Designing a minibinder for RcdA

The target is RcdA, the regulator of CtrA degradation, from Hyphomonadaceae. Its site is a mostly helical surface with both hydrophobic and charged side chains, and the binder is a 71-residue helical hairpin. The structures here are models, so every effect on binding is a prediction.

Target sequence: MTKDSSSKPQPVSPAVRDRMLQFASSEMFRKLFADGMGLVEETASYLDGDGREASRRLTREASLSYATVSMEMTTRLMQAASWLVVQRAVQEGDMTVEEATEARFRLEDSSVNAFTARQNPDLPEELMELVERAKDLFDRLHRLDEILFDEPDEPMPNPVTSQLQALQDAANSGAFDPLSVWRK

Starting binder, the first lead: SKDRWRRILRKLVRAAWVIFDRISEVIKRIRKEDDDDGDDDDDEVRKEEEEVKEEFRKFFRRFIKFDRKWV

Predicted starting complex, target first:
């Protein structure tokens, strides 16, 4: 059965509300938030410092790659930062759980094509490190978003405990997808 | 607590503006180099540019919402 596509806020199920509140108070979230904010600061410092100077010395082909890679990185980074801010705002009492569940705040599966066709060996190593970290962060948060806001069709035994374990596994693994049992 | 949270948000907004400005600078430089050749822009570059611009619009819109709660 397809879910109602209404855009107005809906009452949040007790299961989703409990998961969000427990997640927002967790040490895992505290670390994720700090990591995300730090990555934004590092990216800004790089692009405004060493990255700016490096980009001016690139050939035209390498500059196109630099721009494309930087835009893809920034798209994911801004989506990640926005998501983290929403969850933090719930923790701080500046946003209700109902507001935070709205569709506009969900992380969407982003079909970003592989960088390999655009990668250029002249791209700065520090840029590529930031790119990988932004992708890893986004992927982790996307998995967490799916877990947090998943509304199961059937009741699950002790769902809060099981979901917290899945969240921790997802946060700790970059290549593992423990969510296959929950999704088609 | 609100002062710390407000400082975090303002710091984040400043960093986002820096990122936006630096990326915009690179794109403008590339396009200036293309004008004399008459080359069309790469569709992939335009697609990525529109995507990143939309994310900045969404991000700044959210900041305005939070800032109003604190004023």
């Amino acid at each position: 059965m397809t879910k109602d596509s209404s855009s107005k806020p809906q009452p949040v199920s007790p299961a989703v509300r409990d998961r969000m509140l427990q997640f927002a108070s967790s040490e895992m979230f505290r670390k994720l938030f700090a990591d995300g904010m730090g990555l934004v600061e590092e990216t800004a410092s790089y692009l405004d410092g060493d990255g700016r100077e490096a980009s001016r010395r690139l050939t035209r082909e390498a500059s196109l790659s630099y721009a494309t890679v930087s835009m893809e990185m920034t798209t994911r980074l801004m989506q990640a930062a926005s998501w983290l801010v929403v969850q933090r705002a719930v923790q701080e009492g500046d946003m209700t759980v109902e507001e935070a569940t709205e569709a506009r705040f969900r992380l969407e599966d982003s079909s970003v094509n592989a960088f390999t066709a655009r990668q250029n060996p002249d791209l700065p190593e520090e840029l590529m490190e930031l790119v990988e970290r932004a992708k890893d962060l986004f992927d982790r948060l996307h998995r967490l978003d799916e877990i947090l806001f998943d509304e199961p069709d059937e009741p699950m035994p002790n769902p809060v405990t099981s979901q917290l374990q899945a969240l921790q596994d997802a946060a700790n693994s970059g290549a593992f997808d423990p969510l296959s049992v929950w999704r088609k | 607590s609100k002062d710390r949270w407000r400082r975090i948000l303002r710091k984040l907004v400043r960093a986002a503006w820096v990122i936006f400005d630096r990326i915009s600078e690179v794109i403008k430089r590339i396009r200036k180099e293309d004008d004399d050749d008459g080359d069309d822009d790469d569709d992939e570059v335009r697609k990525e540019e529109e995507e990143v611009k939309e994310e900045f619009r969404k991000f700044f819109r959210r900041f305005i919402k939070f800032d109003r709660k604190w004023v």

1. The mutant with isoleucine in place of Val26, versus the current lead, is predicted to bind more weakly. Valine rests on target Tyr66, and isoleucine also reaches Ser55 and Ser63. Far along the same helix, though, binder Trp5 loses target Phe33, Arg88 and Glu92. The extra bulk may disturb how the helix sits.

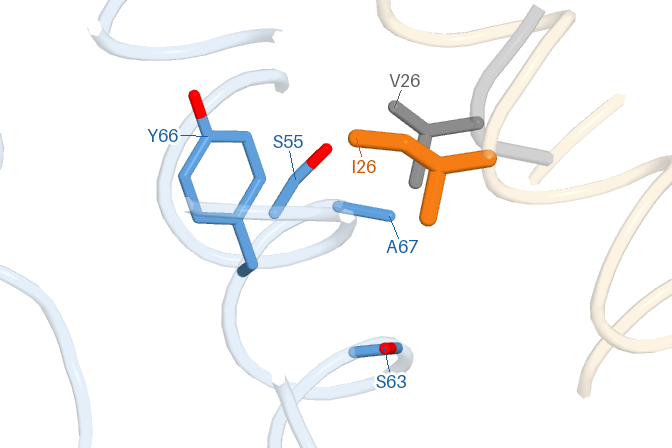
Isoleucine in place of Val26 near target Ser55, Ser63, Tyr66 and Ala67, with the old side chain gray, the new one orange and the target blue. Each close-up shows one of several predicted models, with close polar atoms joined by dashes; a bond that most other predictions lack is treated as absent in the text.

2. Valine in place of Arg46 seems inconsequential for predicted binding. Neither side chain on the second helix holds a lasting contact with RcdA, which probably explains the tie. The lead stays.

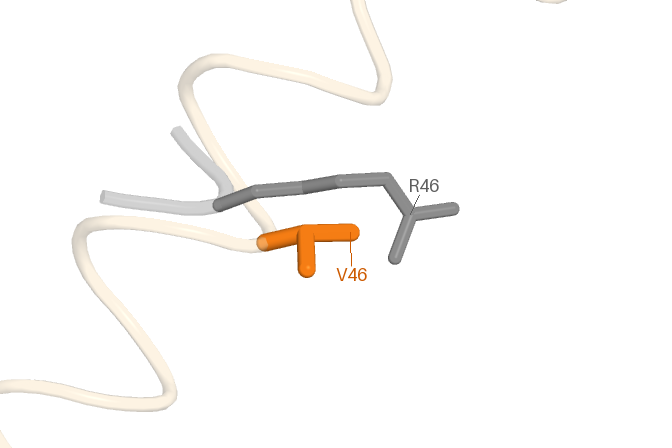
Valine in place of Arg46, with no target residue close enough to draw.

3. When it comes to alanine in place of Lys11, serine in place of Ile19, isoleucine in place of Glu49 and glutamate in place of Arg62, predicted binding gets far worse. The mutant cannot be placed reliably. In the lead, Ile19 nestles among target Thr43, Ala44, Leu47 and Thr74, while Arg62 hydrogen-bonds to target Ser82 and the Arg104 backbone. The other two positions only graze RcdA, so losing Ile19 or Arg62 is the likelier cause.

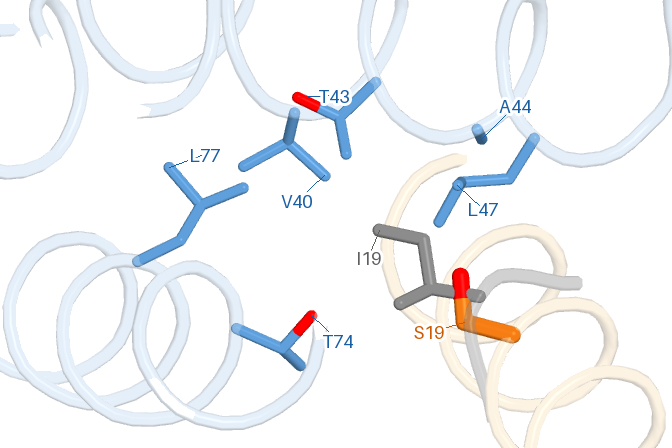
Serine in place of Ile19, laid onto the earlier pose, near target Val40, Thr43, Ala44, Leu47 and Thr74.

4. Taken as a set, aspartate in place of Ile8, asparagine in place of Ala15, valine in place of Glu33 and isoleucine in place of Glu55 are predicted to weaken binding. The binder docks differently. Position 8 leaves target Phe33, and position 55 trades target Thr75 and a hydrogen bond to Gln79 for Met78. Aspartate is a poor partner for an aromatic ring, but no swap is tested separately.

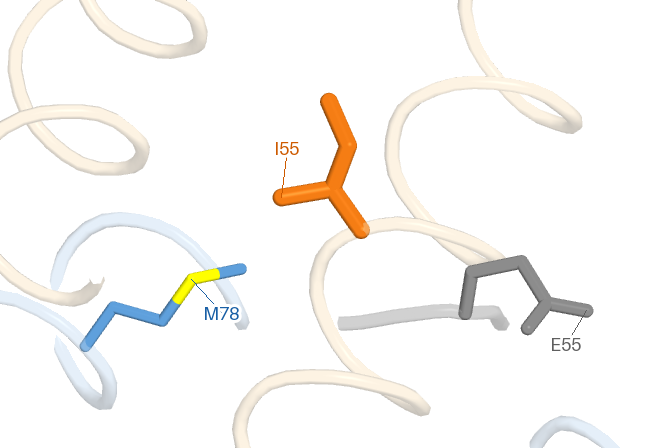
Isoleucine in place of Glu55 beside target Met78, with the old binder laid onto the new pose.

5. Against the current lead, the mutant with lysine in place of Leu9, valine in place of Ala15, tyrosine in place of Glu48 and alanine in place of Val52 ranks lower for predicted binding. Val15 settles against target Val40 and Ala44, Tyr48 moves from target Met71 to Thr68, and Ala52 keeps Met71. Lys9 gives up leucine's hydrophobic contact with target Val85, and binder Trp5 loses its hydrogen bond to target Asp94. These losses may outweigh the gains.

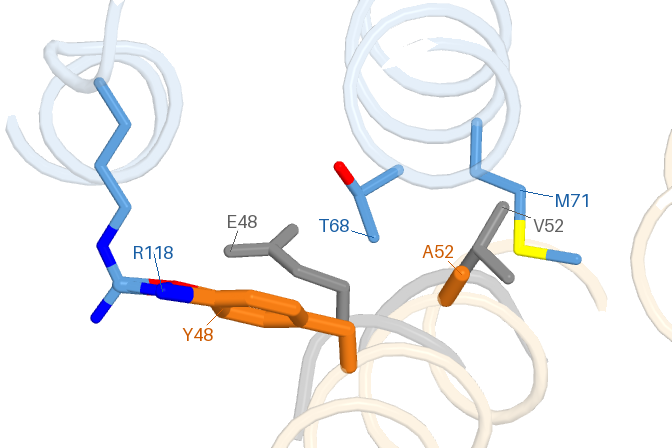
Tyrosine in place of Glu48 and alanine in place of Val52 near target Thr68, Met71 and Arg118, with the old binder laid onto the new pose.

6. With alanine in place of Glu51, the binder's modeled hold is about unchanged. Glutamate's contact with target Thr75 disappears, while binder Phe63 picks up target Val85. The glutamate looks dispensable, but the lead stays.

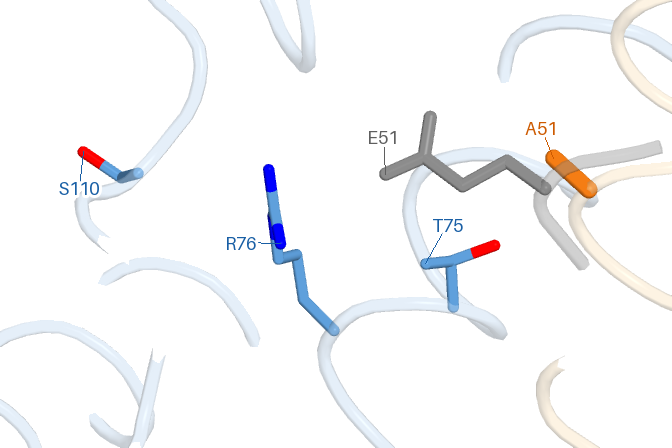
Alanine in place of Glu51 near target Thr75, Arg76 and Ser110.

7. So, phenylalanine in place of Ala16 versus the current lead: the two are expected to bind about equally. Alanine meets only target Met78, whereas the ring also reaches Val40, Thr74, Leu77 and Ala81. However, binder Trp5 loses target Phe33 and Glu92, and binder Glu55 loses its hydrogen bond to target Gln79. Filling this hydrophobic space may cost as much as it earns.

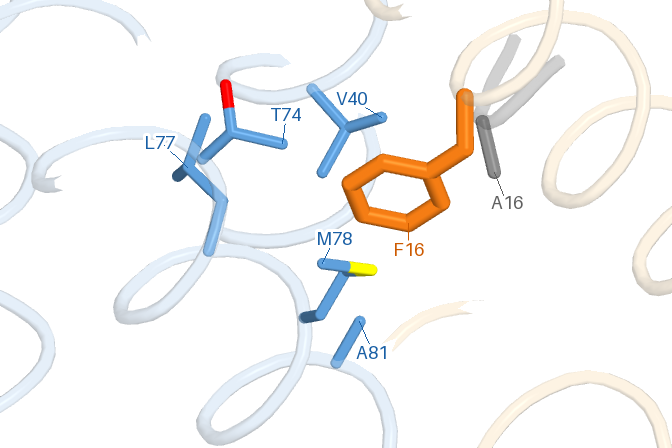
Phenylalanine in place of Ala16 among target Val40, Thr74, Leu77, Met78 and Ala81.

8. Tyrosine in place of Trp5 appears to make little difference to predicted binding. Tryptophan spans target Phe33, Val85, Arg88, Ala89 and Glu92 and hydrogen-bonds to Asp94. With the binder slightly repositioned, tyrosine drops Phe33 and Val85 but hydrogen-bonds to Glu92 and the Arg88 backbone. Either ring with a polar group seems to suit this mixed surface.

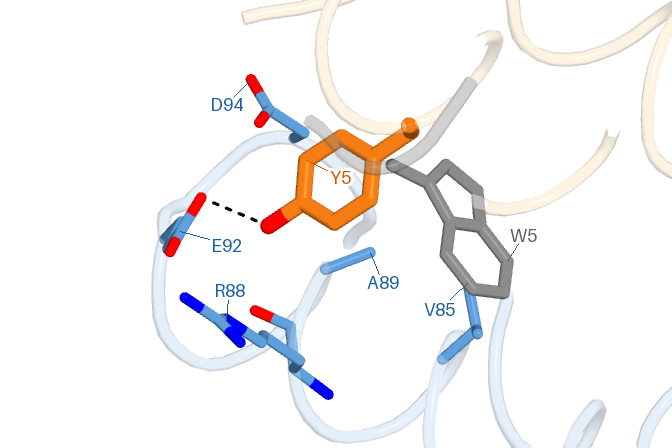
Tyrosine in place of Trp5 near target Val85, Arg88, Ala89, Glu92 and Asp94, with the old binder laid onto the new pose.

9. As for phenylalanine in place of Val18, valine in place of Ile30, glutamate in place of Arg62 and tyrosine in place of Phe66, computed binding gets worse. The binder moves, and Glu62 bonds to target Gln79 instead of Ser82 and Arg104. Tyr66 leaves target Val85, Ala89 and Met95 for Ser82, Val86 and Phe105, while Val30 exchanges target Ser63 and Leu64 for Arg60. Glu62 has now appeared in two weaker mutants, though never alone.

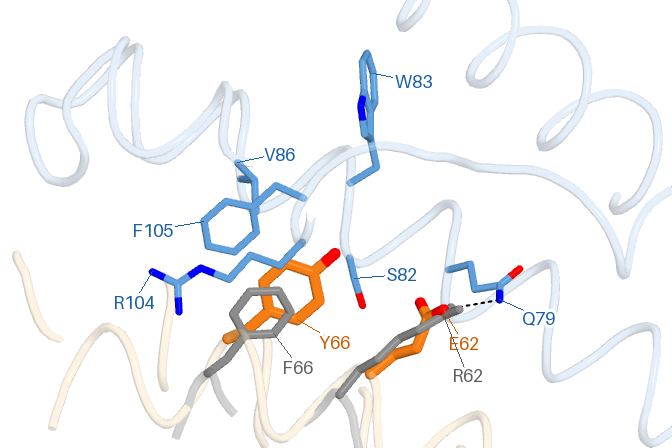
Tyrosine in place of Phe66 and glutamate in place of Arg62 near target Gln79, Ser82, Val86 and Phe105, with the old binder laid onto the new pose.

10. Taken together, glutamate in place of Asp3, arginine in place of Trp5, valine in place of Glu49 and aspartate in place of Glu55 give much weaker predicted binding. Arg5 forms salt bridges with target Glu92 and Asp94 but abandons tryptophan's hydrophobic partners. The shorter Asp55 loses target Thr75 and Gln79, and the binder sits differently. The new charge pairs apparently cannot cover the combined losses.

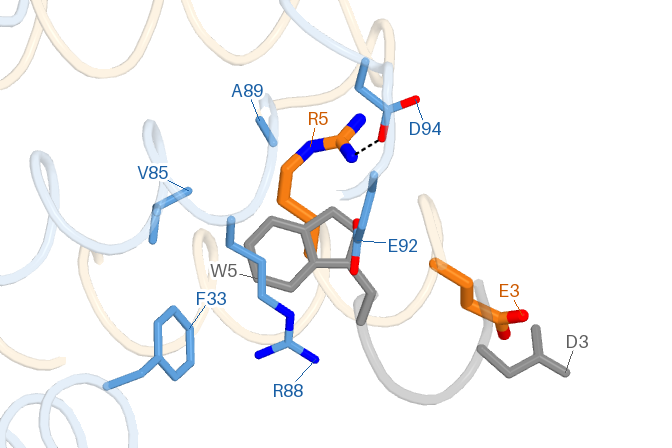
Arginine in place of Trp5 and glutamate in place of Asp3, with target Phe33, Val85, Arg88, Glu92 and Asp94.

11. Benchmarked against the current lead, asparagine in place of Glu48 ranks about equally for predicted binding. It keeps the contact with target Met71 and removes a negative charge near target Glu72. Elsewhere, binder Lys69 loses its salt bridge to target Glu99. Either the repulsion is mild or the effects cancel.

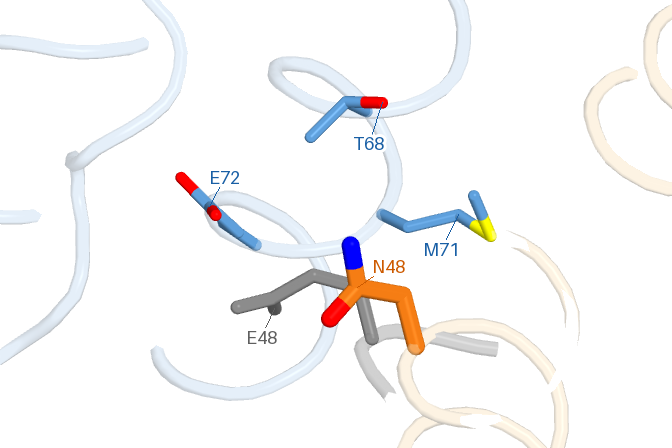
Asparagine in place of Glu48 near target Thr68, Met71 and Glu72.

12. In the mutant with isoleucine in place of Phe56, the predicted hold is stronger, and it becomes the current lead. Isoleucine makes no lasting contact of its own, but binder Phe20 takes over the old ring's partner, target Thr74. Binder Glu44 also reaches target Leu64, and binder Glu48 hydrogen-bonds to target Thr68. Other contacts are lost, so the gain may come from repacking around the swap.

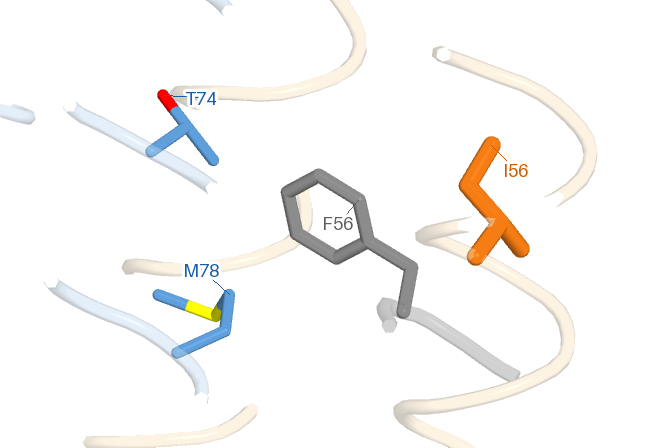
Isoleucine in place of Phe56 near target Thr74 and Met78.

13. Next come alanine in place of Lys11, alanine in place of Leu12, methionine in place of Val52 and phenylalanine back in place of Ile56. This mutant is predicted to bind tighter and takes over as the current lead. The binder resettles, with position 12 moving from target Val40 and Ala81 to Met37, which binder Ile8 and Leu9 also reach. Met52 extends from target Met71 to Thr74, and Phe56 meets target Thr74 and Met78. Less bulk on one helix and more on the other may improve the fit, but no single swap can claim the credit.

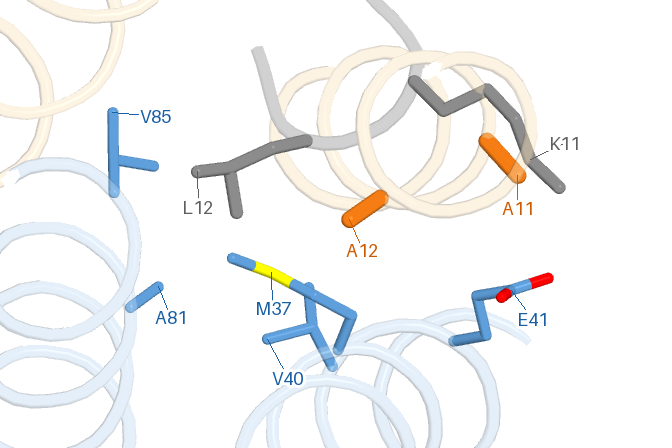
Alanine in place of Leu12 and of Lys11 near target Met37, Val40, Glu41, Ala81 and Val85.

14. Phenylalanine in place of Ile8 looks unfavorable to predicted binding. Isoleucine fits against target Phe33, Ala34 and Met37, whereas the ring merely brushes the last two. Shape probably matters here as well as hydrophobicity, so Ile8 stays.

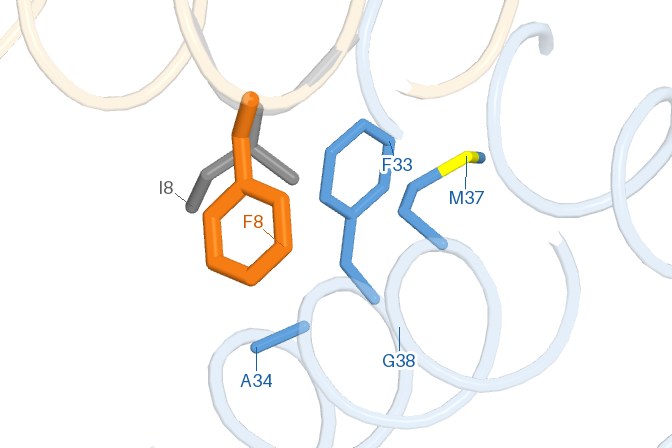
Phenylalanine in place of Ile8 near target Phe33, Ala34, Met37 and Gly38.

15. When it comes to leucine in place of Phe66, modeled binding stays about where it is. Phenylalanine covers target Val85, Ala89, Asp94 and Met95, and leucine keeps only Ala89. The contacts do not explain why this costs so little. The lead keeps Phe66.

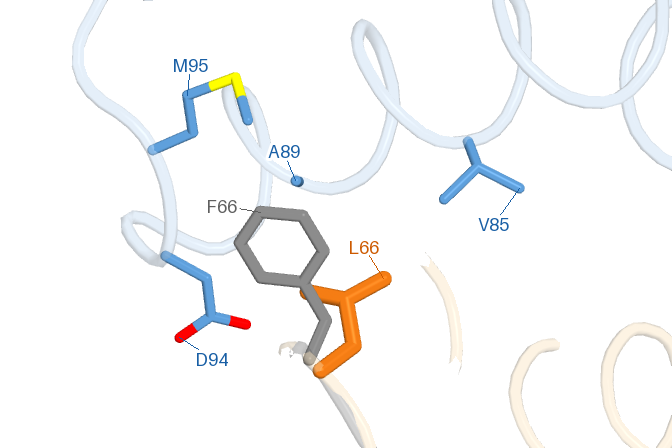
Leucine in place of Phe66 near target Val85, Ala89, Asp94 and Met95.

16. As a group, leucine in place of Lys2, glycine in place of Ala15, proline in place of Val18 and leucine in place of Asp35 are expected to bind far less tightly. No trustworthy docking emerges. In the lead, Ala15 lies against target Val40 and Glu41, and Val18 against target Ala44 and Asp48. Glycine and proline both destabilize helices, so they may disrupt this stretch of the interface.

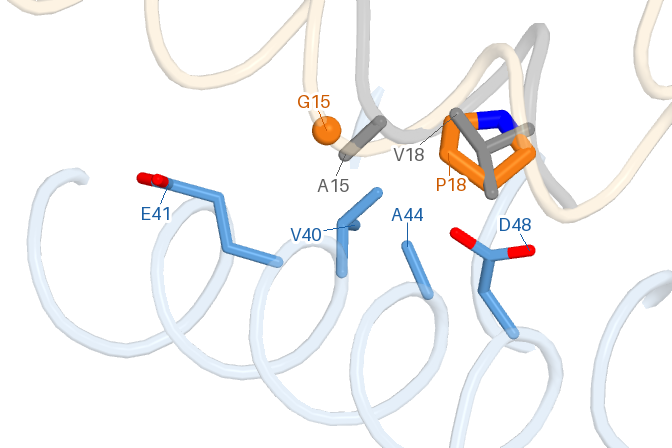
Glycine in place of Ala15 and proline in place of Val18, laid onto the earlier pose, near target Val40, Glu41, Ala44 and Asp48.

The best design is mutant 13, with a confidently modeled interface and better predicted binding than the start. Its net changes are alanine in place of Lys11 and Leu12, and methionine in place of Val52.

Final binder: SKDRWRRILRAAVRAAWVIFDRISEVIKRIRKEDDDDGDDDDDEVRKEEEEMKEEFRKFFRRFIKFDRKWV

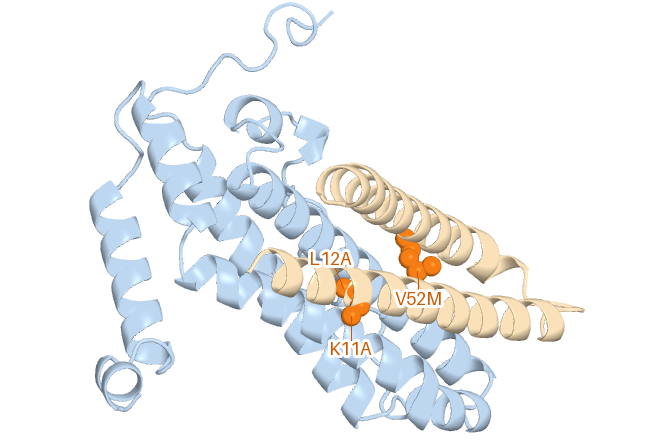
The final complex, with the target pale blue, the binder pale orange and side chains that differ from the start as orange spheres.

The predictions favor a hydrophobic center with polar edges. On the binder's first helix, that means tryptophan or tyrosine at 5, isoleucine at 8 against target Phe33 and Met37, and valine at 26. Binder Ile19 and Ile23 cover the patch around target Leu47 and Thr74. Small Ala12 works alongside binder Met52 and Phe56, which with Phe59 cover target Met71, Thr74 and Met78.

At the edges, the best model pairs binder Arg22 with target Asp48, Glu25 with Arg52, and Glu33 and Asp34 with Arg60, although no swap tests these pairs alone. It also keeps the hydrogen bonds of binder Glu55 and Arg62. Binder positions 46, 48, 51 and 66 each tolerate a swap.

The predictions argue against extra bulk at binder positions 8 and 26. More tentatively, since the evidence comes from combined swaps, they disfavor charges at 5, 8 and 9, serine at 19, glutamate at 62, and glycine or proline inside the first helix.